Target, a MoaD/ThiS family protein from a Planctomycetaceae bacterium: MRIHVELPSSLLHESGATPQISVTASSPLDAVQQLGRRFPQLEKRLFDSEGHLFPYLTMLHNGHPLLPAQMRAVACQDGDKLEIMTLAGGG

Starting binder, a 124-residue nanobody (VHH): QVKLEESGGGSVQTGGSLRLTCAASGRIIIVLPMGWFRQAPGKEREFVSGINMYTGRTGYADSVKGRFTISRDNAKNTVDLQMNSLKPEDTAIYYCAAIIYVITRGGSKVQLYWGQGTQVTVSS

Backbone model:
Amino acid sequence: MRIHVELPSSLLHESGATPQISVTASSPLDAVQQLGRRFPQLEKRLFDSEGHLFPYLTMLHNGHPLLPAQMRAVACQDGDKLEIMTLAGGG
Amino acid sequence: QVKLEESGGGSVQTGGSLRLTCAASGRIIIVLPMGWFRQAPGKEREFVSGINMYTGRTGYADSVKGRFTISRDNAKNTVDLQMNSLKPEDTAIYYCAAIIYVITRGGSKVQLYWGQGTQVTVSS
């Protein structure tokens, strides 16, 4: 499934990633894990040393917040939009 | 109208304790993560602590680990920051921040909100 990921500018500094990136993924968690593997600086800013998303991040799937359990369980559909928000980024 | 209000700031001596509280208010809101930042004079605002209101998972800046504890009351949309073993370098304005899912007339929105800040002063 082709997923359109939007990232806040605070996560992009010196990462090589663009604010909008498309990935082929089966779930929202799979999508952000693929981005972390592709862009090492994003991985450090998204995931702690145990592989969990930092607690100050929020993931939106088609404008609706995902609960942590939903990030693995929700199946992606073609054209889905995934947006990451952070407390640290402001606005 | 959504608002974040901090309370509990003040002055203490080195080694003292303070407890800050932040309350989110508004109609038909869901608070997602919530946390604390601080800004000392002449310095940039820095992360202190955060908590996911659903999972209860916490994060702390290295400078406060073991001394500060964040906790939540999801039913009241509040977080507390218990600050122990305070040092002069903890002196700052402490700001609450939250990402909040707000139900509006035309749909819903997820936005970042900031409080006005509360002063914490630690004397030597």
């Amino acid at each position: 499934m082709r997923i359109h990921v939007e990232l806040p500018s605070s996560l992009l500094h010196e990462s090589g990633a663009t604010p909008q990136i498309s990935v082929t993924a089966s779930s929202p968690l799979d999508a952000v894990q693929q981005l972390g593997r592709r862009f090492p600086q994003l991985e450090k800013r998204l995931f702690d040393s145990e592989g969990h998303l930092f607690p100050y991040l929020t993931m939106l799937h088609n404008g609706h917040p995902l609960l942590p359990a939903q990030m693995r369980a929700v199946a992606c559909q073609d054209g889905d939009k995934l947006e990451i928000m952070t407390l640290a980024g402001g606005g | 109208q959504v608002k974040l209000e901090e309370s509990g700031g003040g002055s203490v001596q080195t080694g003292g304790s303070l407890r800050l509280t932040c309350a989110a208010s508004g109609r038909i809101i869901i608070v997602l993560p919530m946390g604390w930042f601080r800004q000392a004079p002449g310095k940039e605002r820095e992360f202190v602590s955060g908590i996911n209101m659903y999972t209860g998972r916490t994060g702390y800046a290295d400078s406060v680990k073991g001394r500060f504890t964040i906790s939540r009351d999801n039913a009241k949309n509040t977080v507390d920051l218990q600050m122990n073993s305070l040092k002069p370098e903890d002196t700052a304005i402490y700001y609450c921040a939250a990402i909040i899912y707000v139900i509006t007339r035309g749909g819903s929105k997820v936005q970042l909100y900031w409080g006005q800040g509360t002063q914490v002063t630690v004397s030597s």

The site on the target comprised strand residues L57, T58, L60, M85 and T86, the helical residue P68, and loop residues including D48, H52, F54 to Y56, G63 to P65, L67 and L87 to G89. Numbering is sequential along each chain and follows no antibody scheme. All structures and outcomes were computed by structure prediction and have not been tested experimentally. Each step was made on the best design so far and compared with it.

With the starting design as the baseline, P33→F in CDR1 together with Y101→F in CDR3 sharply lowered predicted affinity. Binder P33 had rested against target Y56 and L87, while binder Y101 had hydrogen-bonded to target H64 and lain against P65. The variant could not be placed reliably on the target. Added bulk at 33, loss of the hydroxyl at 101, or both could have been responsible.

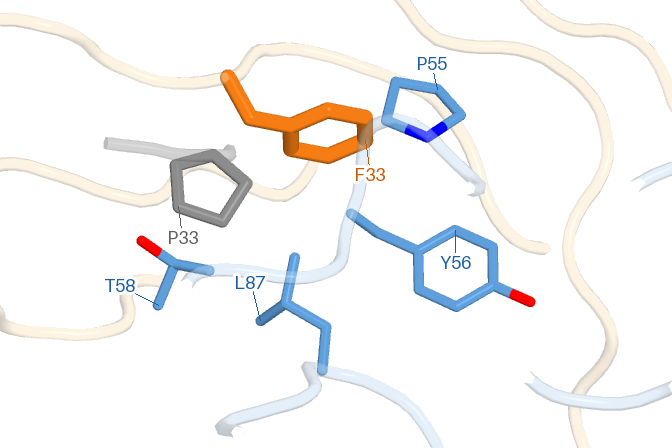
P33→F beside target P55, Y56, T58 and L87, with the old side chain in gray, the new one in orange and target residues in blue. Only one of the repeated predictions is pictured each time, with dashes for its possible hydrogen bonds; the text goes by what most predictions agree on, which may be fewer bonds.

The I99→V variant, in CDR3, was predicted to perform worse against the target than the starting design. Isoleucine had reached target T58, M85, T86 and L87, whereas valine kept only M85. The one extra carbon of isoleucine apparently allowed it to span this patch.

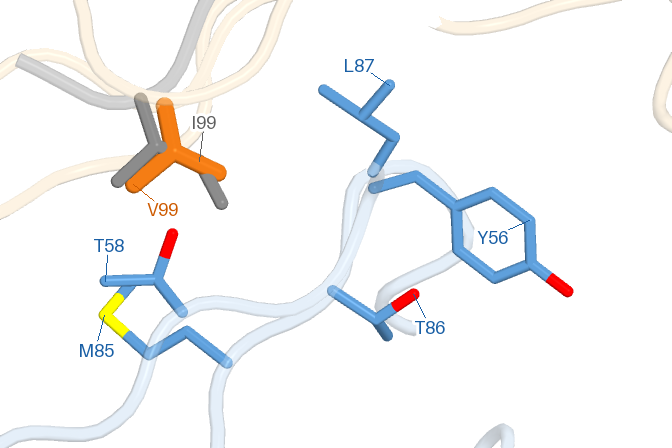
I99→V with target Y56, T58, M85, T86 and L87.

When V110→W was put into CDR3, predicted affinity fell steeply. Valine had sat against the hydrophobic target residues L60 and M85. With tryptophan, no dependable binding arrangement emerged, which suggested that the indole ring was too large for the space.

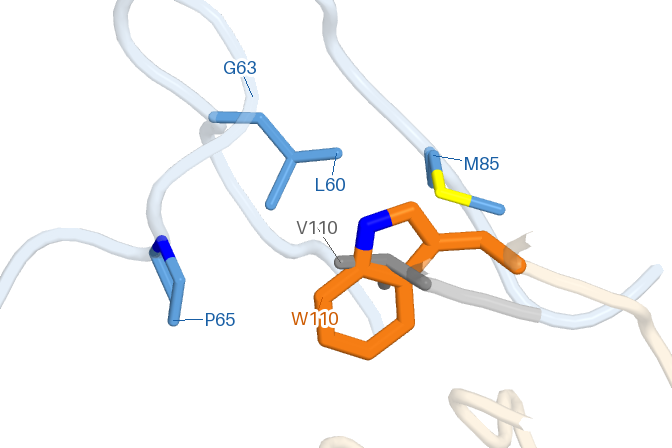
V110→W with target L60, G63, P65 and M85.

G59→I, in CDR2, was classed by the prediction as strongly affinity-enhancing. Glycine, lacking a side chain, had only grazed target P55. Isoleucine lay against target F54, P55 and Y56, probably burying ring surfaces that had been left uncovered. Although binder L32 lost its contact with target T58, this variant became the best design so far.

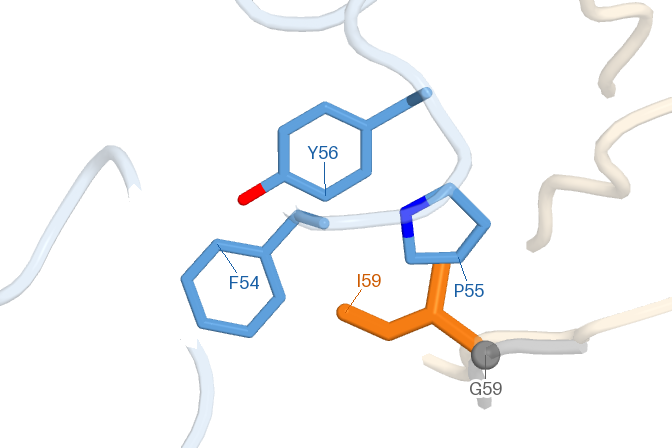
G59→I with target F54, P55 and Y56.

Judged against the I59 design, the variant combining P33→D and Y101→T had a much looser predicted hold on the target. Its position was too uncertain to assign replacements for the old contacts with target Y56, L87, H64 and P65. Aspartate may have brought an unpaired charge into a largely nonpolar spot, and threonine may have been too short to reach H64, but the two effects could not be separated.

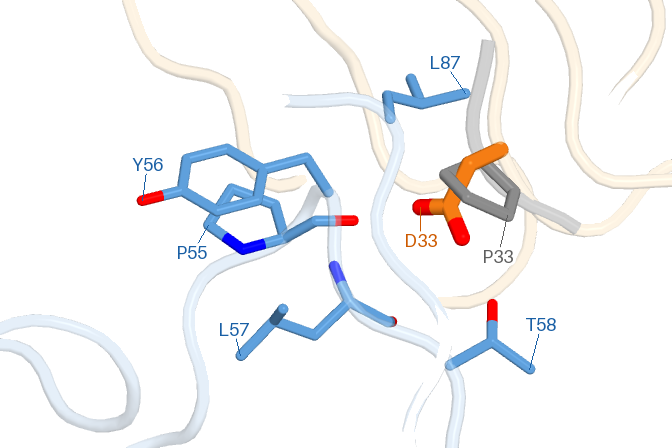
P33→D, with the variant laid onto the earlier design's pose, beside target P55, Y56, L57, T58 and L87.

With I59→L and Y101→H together, affinity was expected to decrease. Leucine touched the same target residues as isoleucine: F54, P55 and Y56. Histidine stayed against target P65 but lacked the hydrogen bond to H64. That bond was the visible loss, although a poorer fit of leucine could also have contributed.

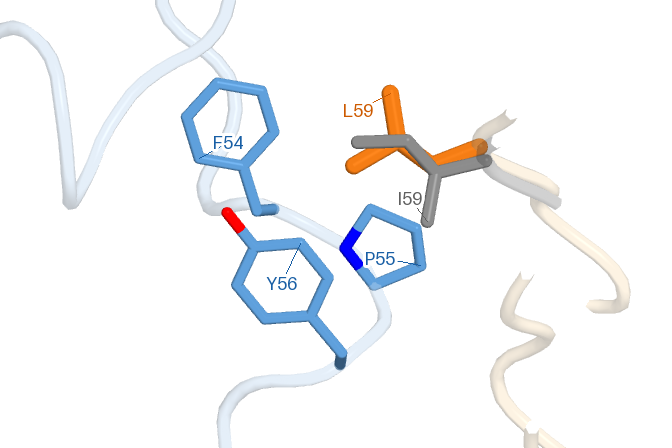
I59→L with target F54, P55 and Y56.

Relative to the best design so far, A97→F at the base of CDR3 greatly lowered predicted affinity. Alanine had made only marginal contact with target L87. Phenylalanine pressed against that leucine, but binder P33 lost its own contact with it. The ring probably crowded a residue that was already well surrounded.

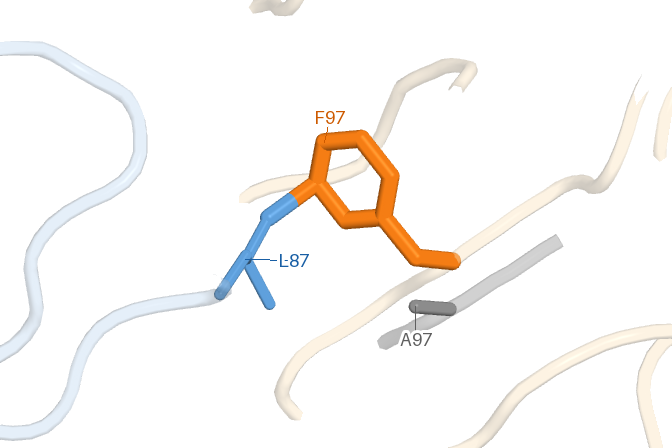
A97→F with target L87.

The P33→I variant was predicted to perform far worse than the best design so far. Isoleucine kept proline's contacts with target Y56 and L87 and added L57 and T58, while binder N52 lost touch with target P55. The wider contact did not explain the result. One possibility was that the branched, nonpolar side chain covered polar target groups without pairing with them.

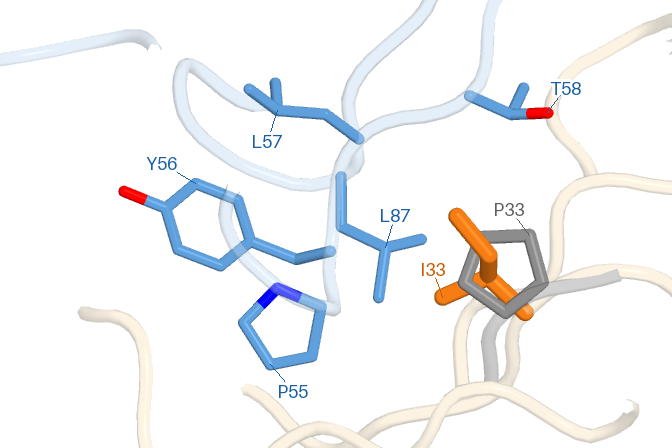
P33→I with target P55, Y56, L57, T58 and L87.

When Y54→E was introduced into CDR2, predicted affinity held roughly steady. Both side chains touched target L67. Tolerance of a charged residue in place of an aromatic one suggested a partly exposed position. The best design so far kept its tyrosine.

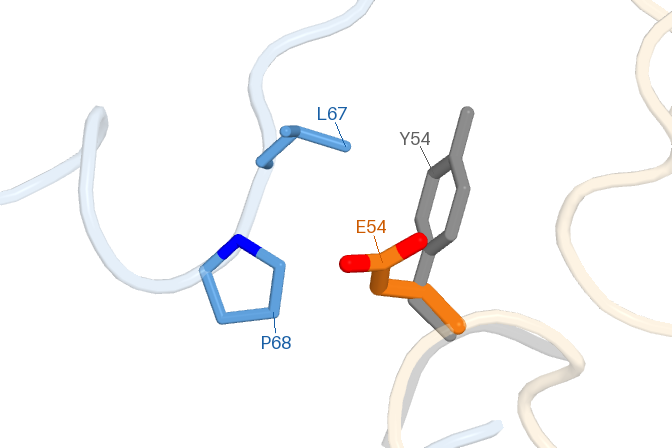
Y54→E with target L67 and P68.

I51→V, also in CDR2, was classed as approximately affinity-neutral in the prediction. Both residues only brushed target P55, so shortening the side chain changed little at the interface. The substitution was not retained at this step.

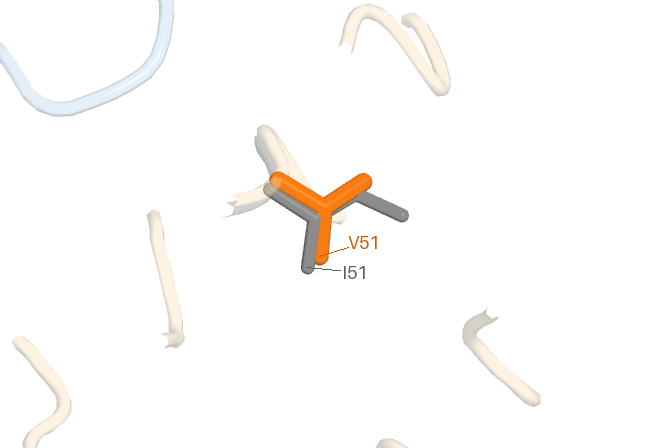
I51→V, with no target residue close enough to be drawn.

With L32→A in CDR1 and Y101→M in CDR3, the modelled hold on the target was looser than that of the best design so far. Leucine had lain against target P65, whereas alanine only skimmed T58. Methionine preserved the contact of position 101 with target P65 but not the hydrogen bond to H64. Either loss could have accounted for the decline.

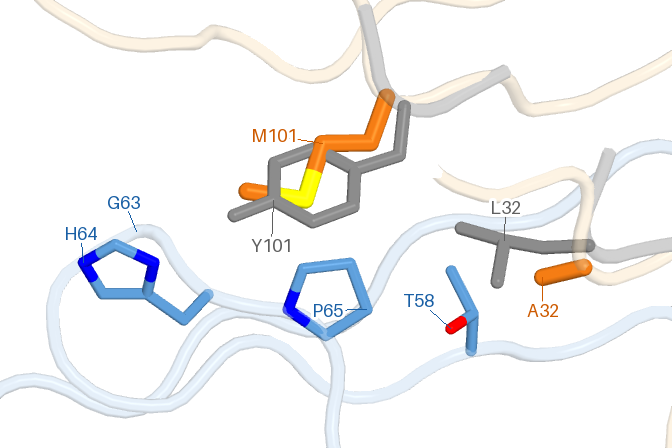
Y101→M and L32→A with target T58, G63, H64 and P65.

With R57→Y in CDR2, affinity was expected to decrease greatly. Arginine had formed a salt bridge with target D48, hydrogen-bonded to the backbone of L53 and rested on P55. Tyrosine kept the P55 contact and hydrogen-bonded to D48, but the charge pairing and backbone bond were gone. A neutral hydroxyl appeared to be a poor replacement for the positive guanidinium group, which can donate several hydrogen bonds at once.

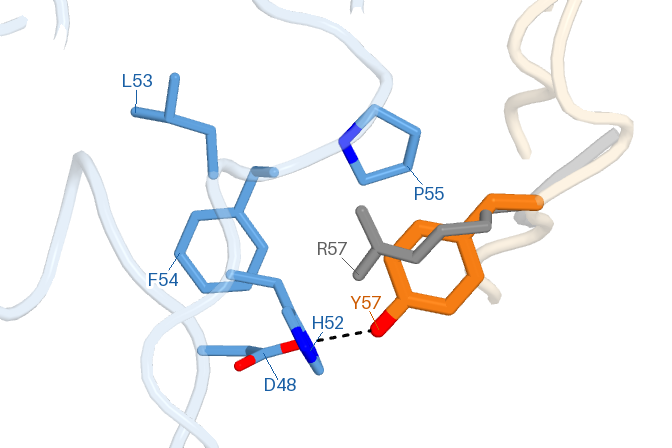
R57→Y with target D48, H52, L53, F54 and P55.

Taking the best design so far as the baseline, L112→A in CDR3 lowered predicted affinity. Leucine had sat against target L87, while alanine lost that contact and only grazed M85. The shorter side chain presumably left part of L87 uncovered.

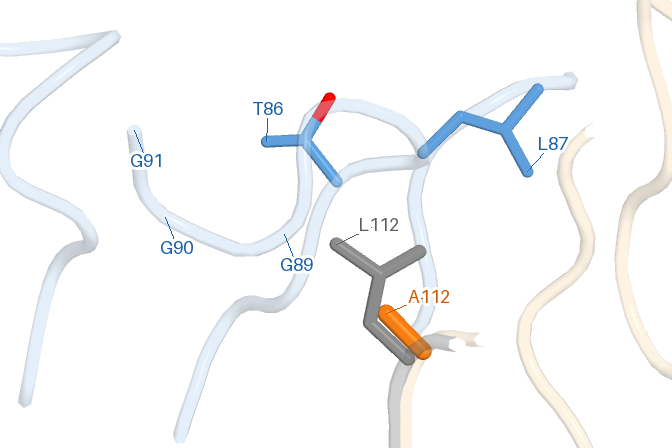
L112→A with target T86, L87, G89, G90 and G91.

The variant carrying P33→N and I51→V was predicted to perform better than the best design so far. Asparagine gave up proline's contact with target Y56 but kept L87, and it hydrogen-bonded to target T58 and the backbone of P55 and L57. Binder R57 also gained a hydrogen bond to target H52, while V51 remained marginal to the interface.

Because I51→V alone had been neutral on the same design, asparagine was the likely source of the gain. Its small, uncharged amide both donates and accepts hydrogen bonds, a combination that phenylalanine, isoleucine and charged aspartate do not offer. Both substitutions were carried forward.

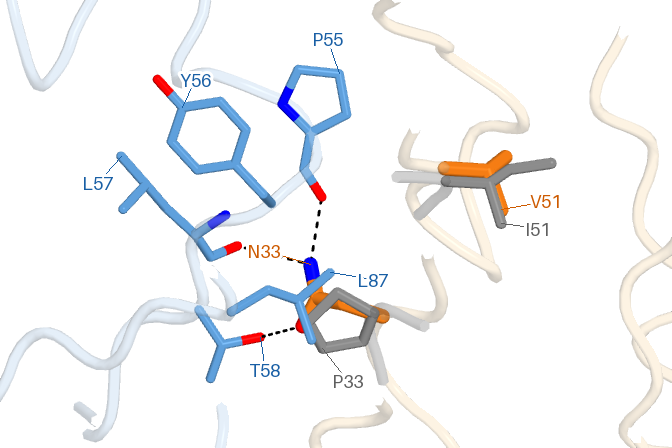
P33→N and I51→V with target P55, Y56, L57, T58 and L87.

When G35→I was put into CDR1, predicted affinity fell sharply. Glycine had only just reached target L87. Isoleucine contacted both Y56 and L87, and binder A97 gained a contact with L87, but other interactions shifted. Binder N33 lost its contact with target L87 and its bond to the L57 backbone, engaging Y56 instead, and binder R57 left target P55. Unlike position 59, this glycine apparently had no spare room beside it.

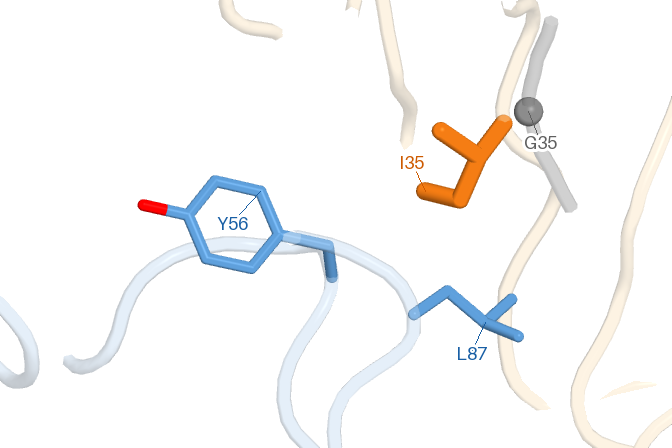
G35→I with target Y56 and L87.

A97→S was classed by the prediction as affinity-enhancing. Where alanine had scarcely met target L87, serine lay against it and hydrogen-bonded to its backbone, and binder framework residue W114 gained a contact with target A88. Serine seemed to supply a polar partner without the crowding attributed to phenylalanine. The substitution was retained.

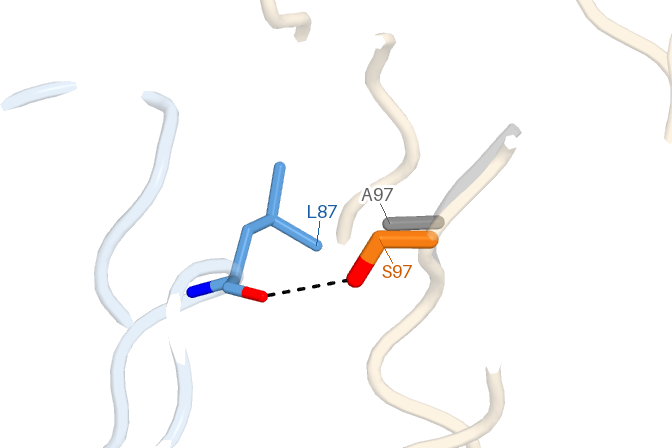
A97→S with target L87.

The best design overall carried P33→N, I51→V, G59→I and A97→S. It was predicted to bind far better than the starting design, and its interface was modelled with confidence.

Final sequence: QVKLEESGGGSVQTGGSLRLTCAASGRIIIVLNMGWFRQAPGKEREFVSGVNMYTGRTIYADSVKGRFTISRDNAKNTVDLQMNSLKPEDTAIYYCSAIIYVITRGGSKVQLYWGQGTQVTVSS

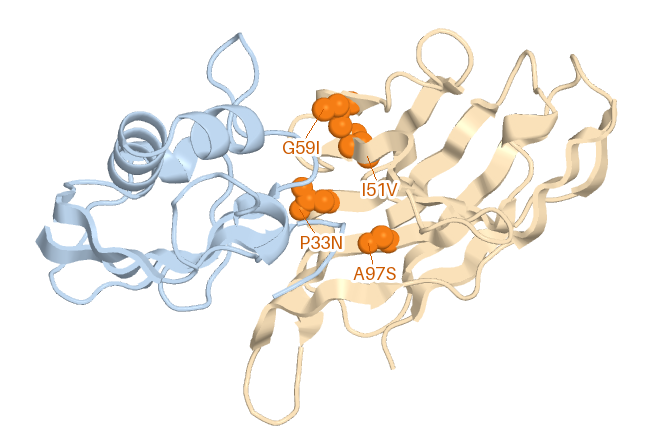
The whole final complex, with the target in pale blue, the binder in pale orange and the side chains that differ from the start as orange spheres.

For this target, the predictions favored fitted hydrophobic side chains: isoleucine at binder position 59 against target F54, P55 and Y56, isoleucine at 99 across T58 and M85 to L87, valine at 110 against L60 and M85, and leucine at 112 against L87. They favored small, neutral hydrogen-bonding residues next to the target backbone, namely asparagine at 33 and serine at 97, and arginine at 57 opposite target D48. Every variant lacking binder Y101 fared worse, consistent with a useful bond to target H64, although that position was never changed alone. Binder positions 51 and 54 tolerated the substitutions tried. The predictions disfavored bulky side chains at 33, 35, 97 and 110, shorter ones at 99 and 112, and loss of the positive charge at 57.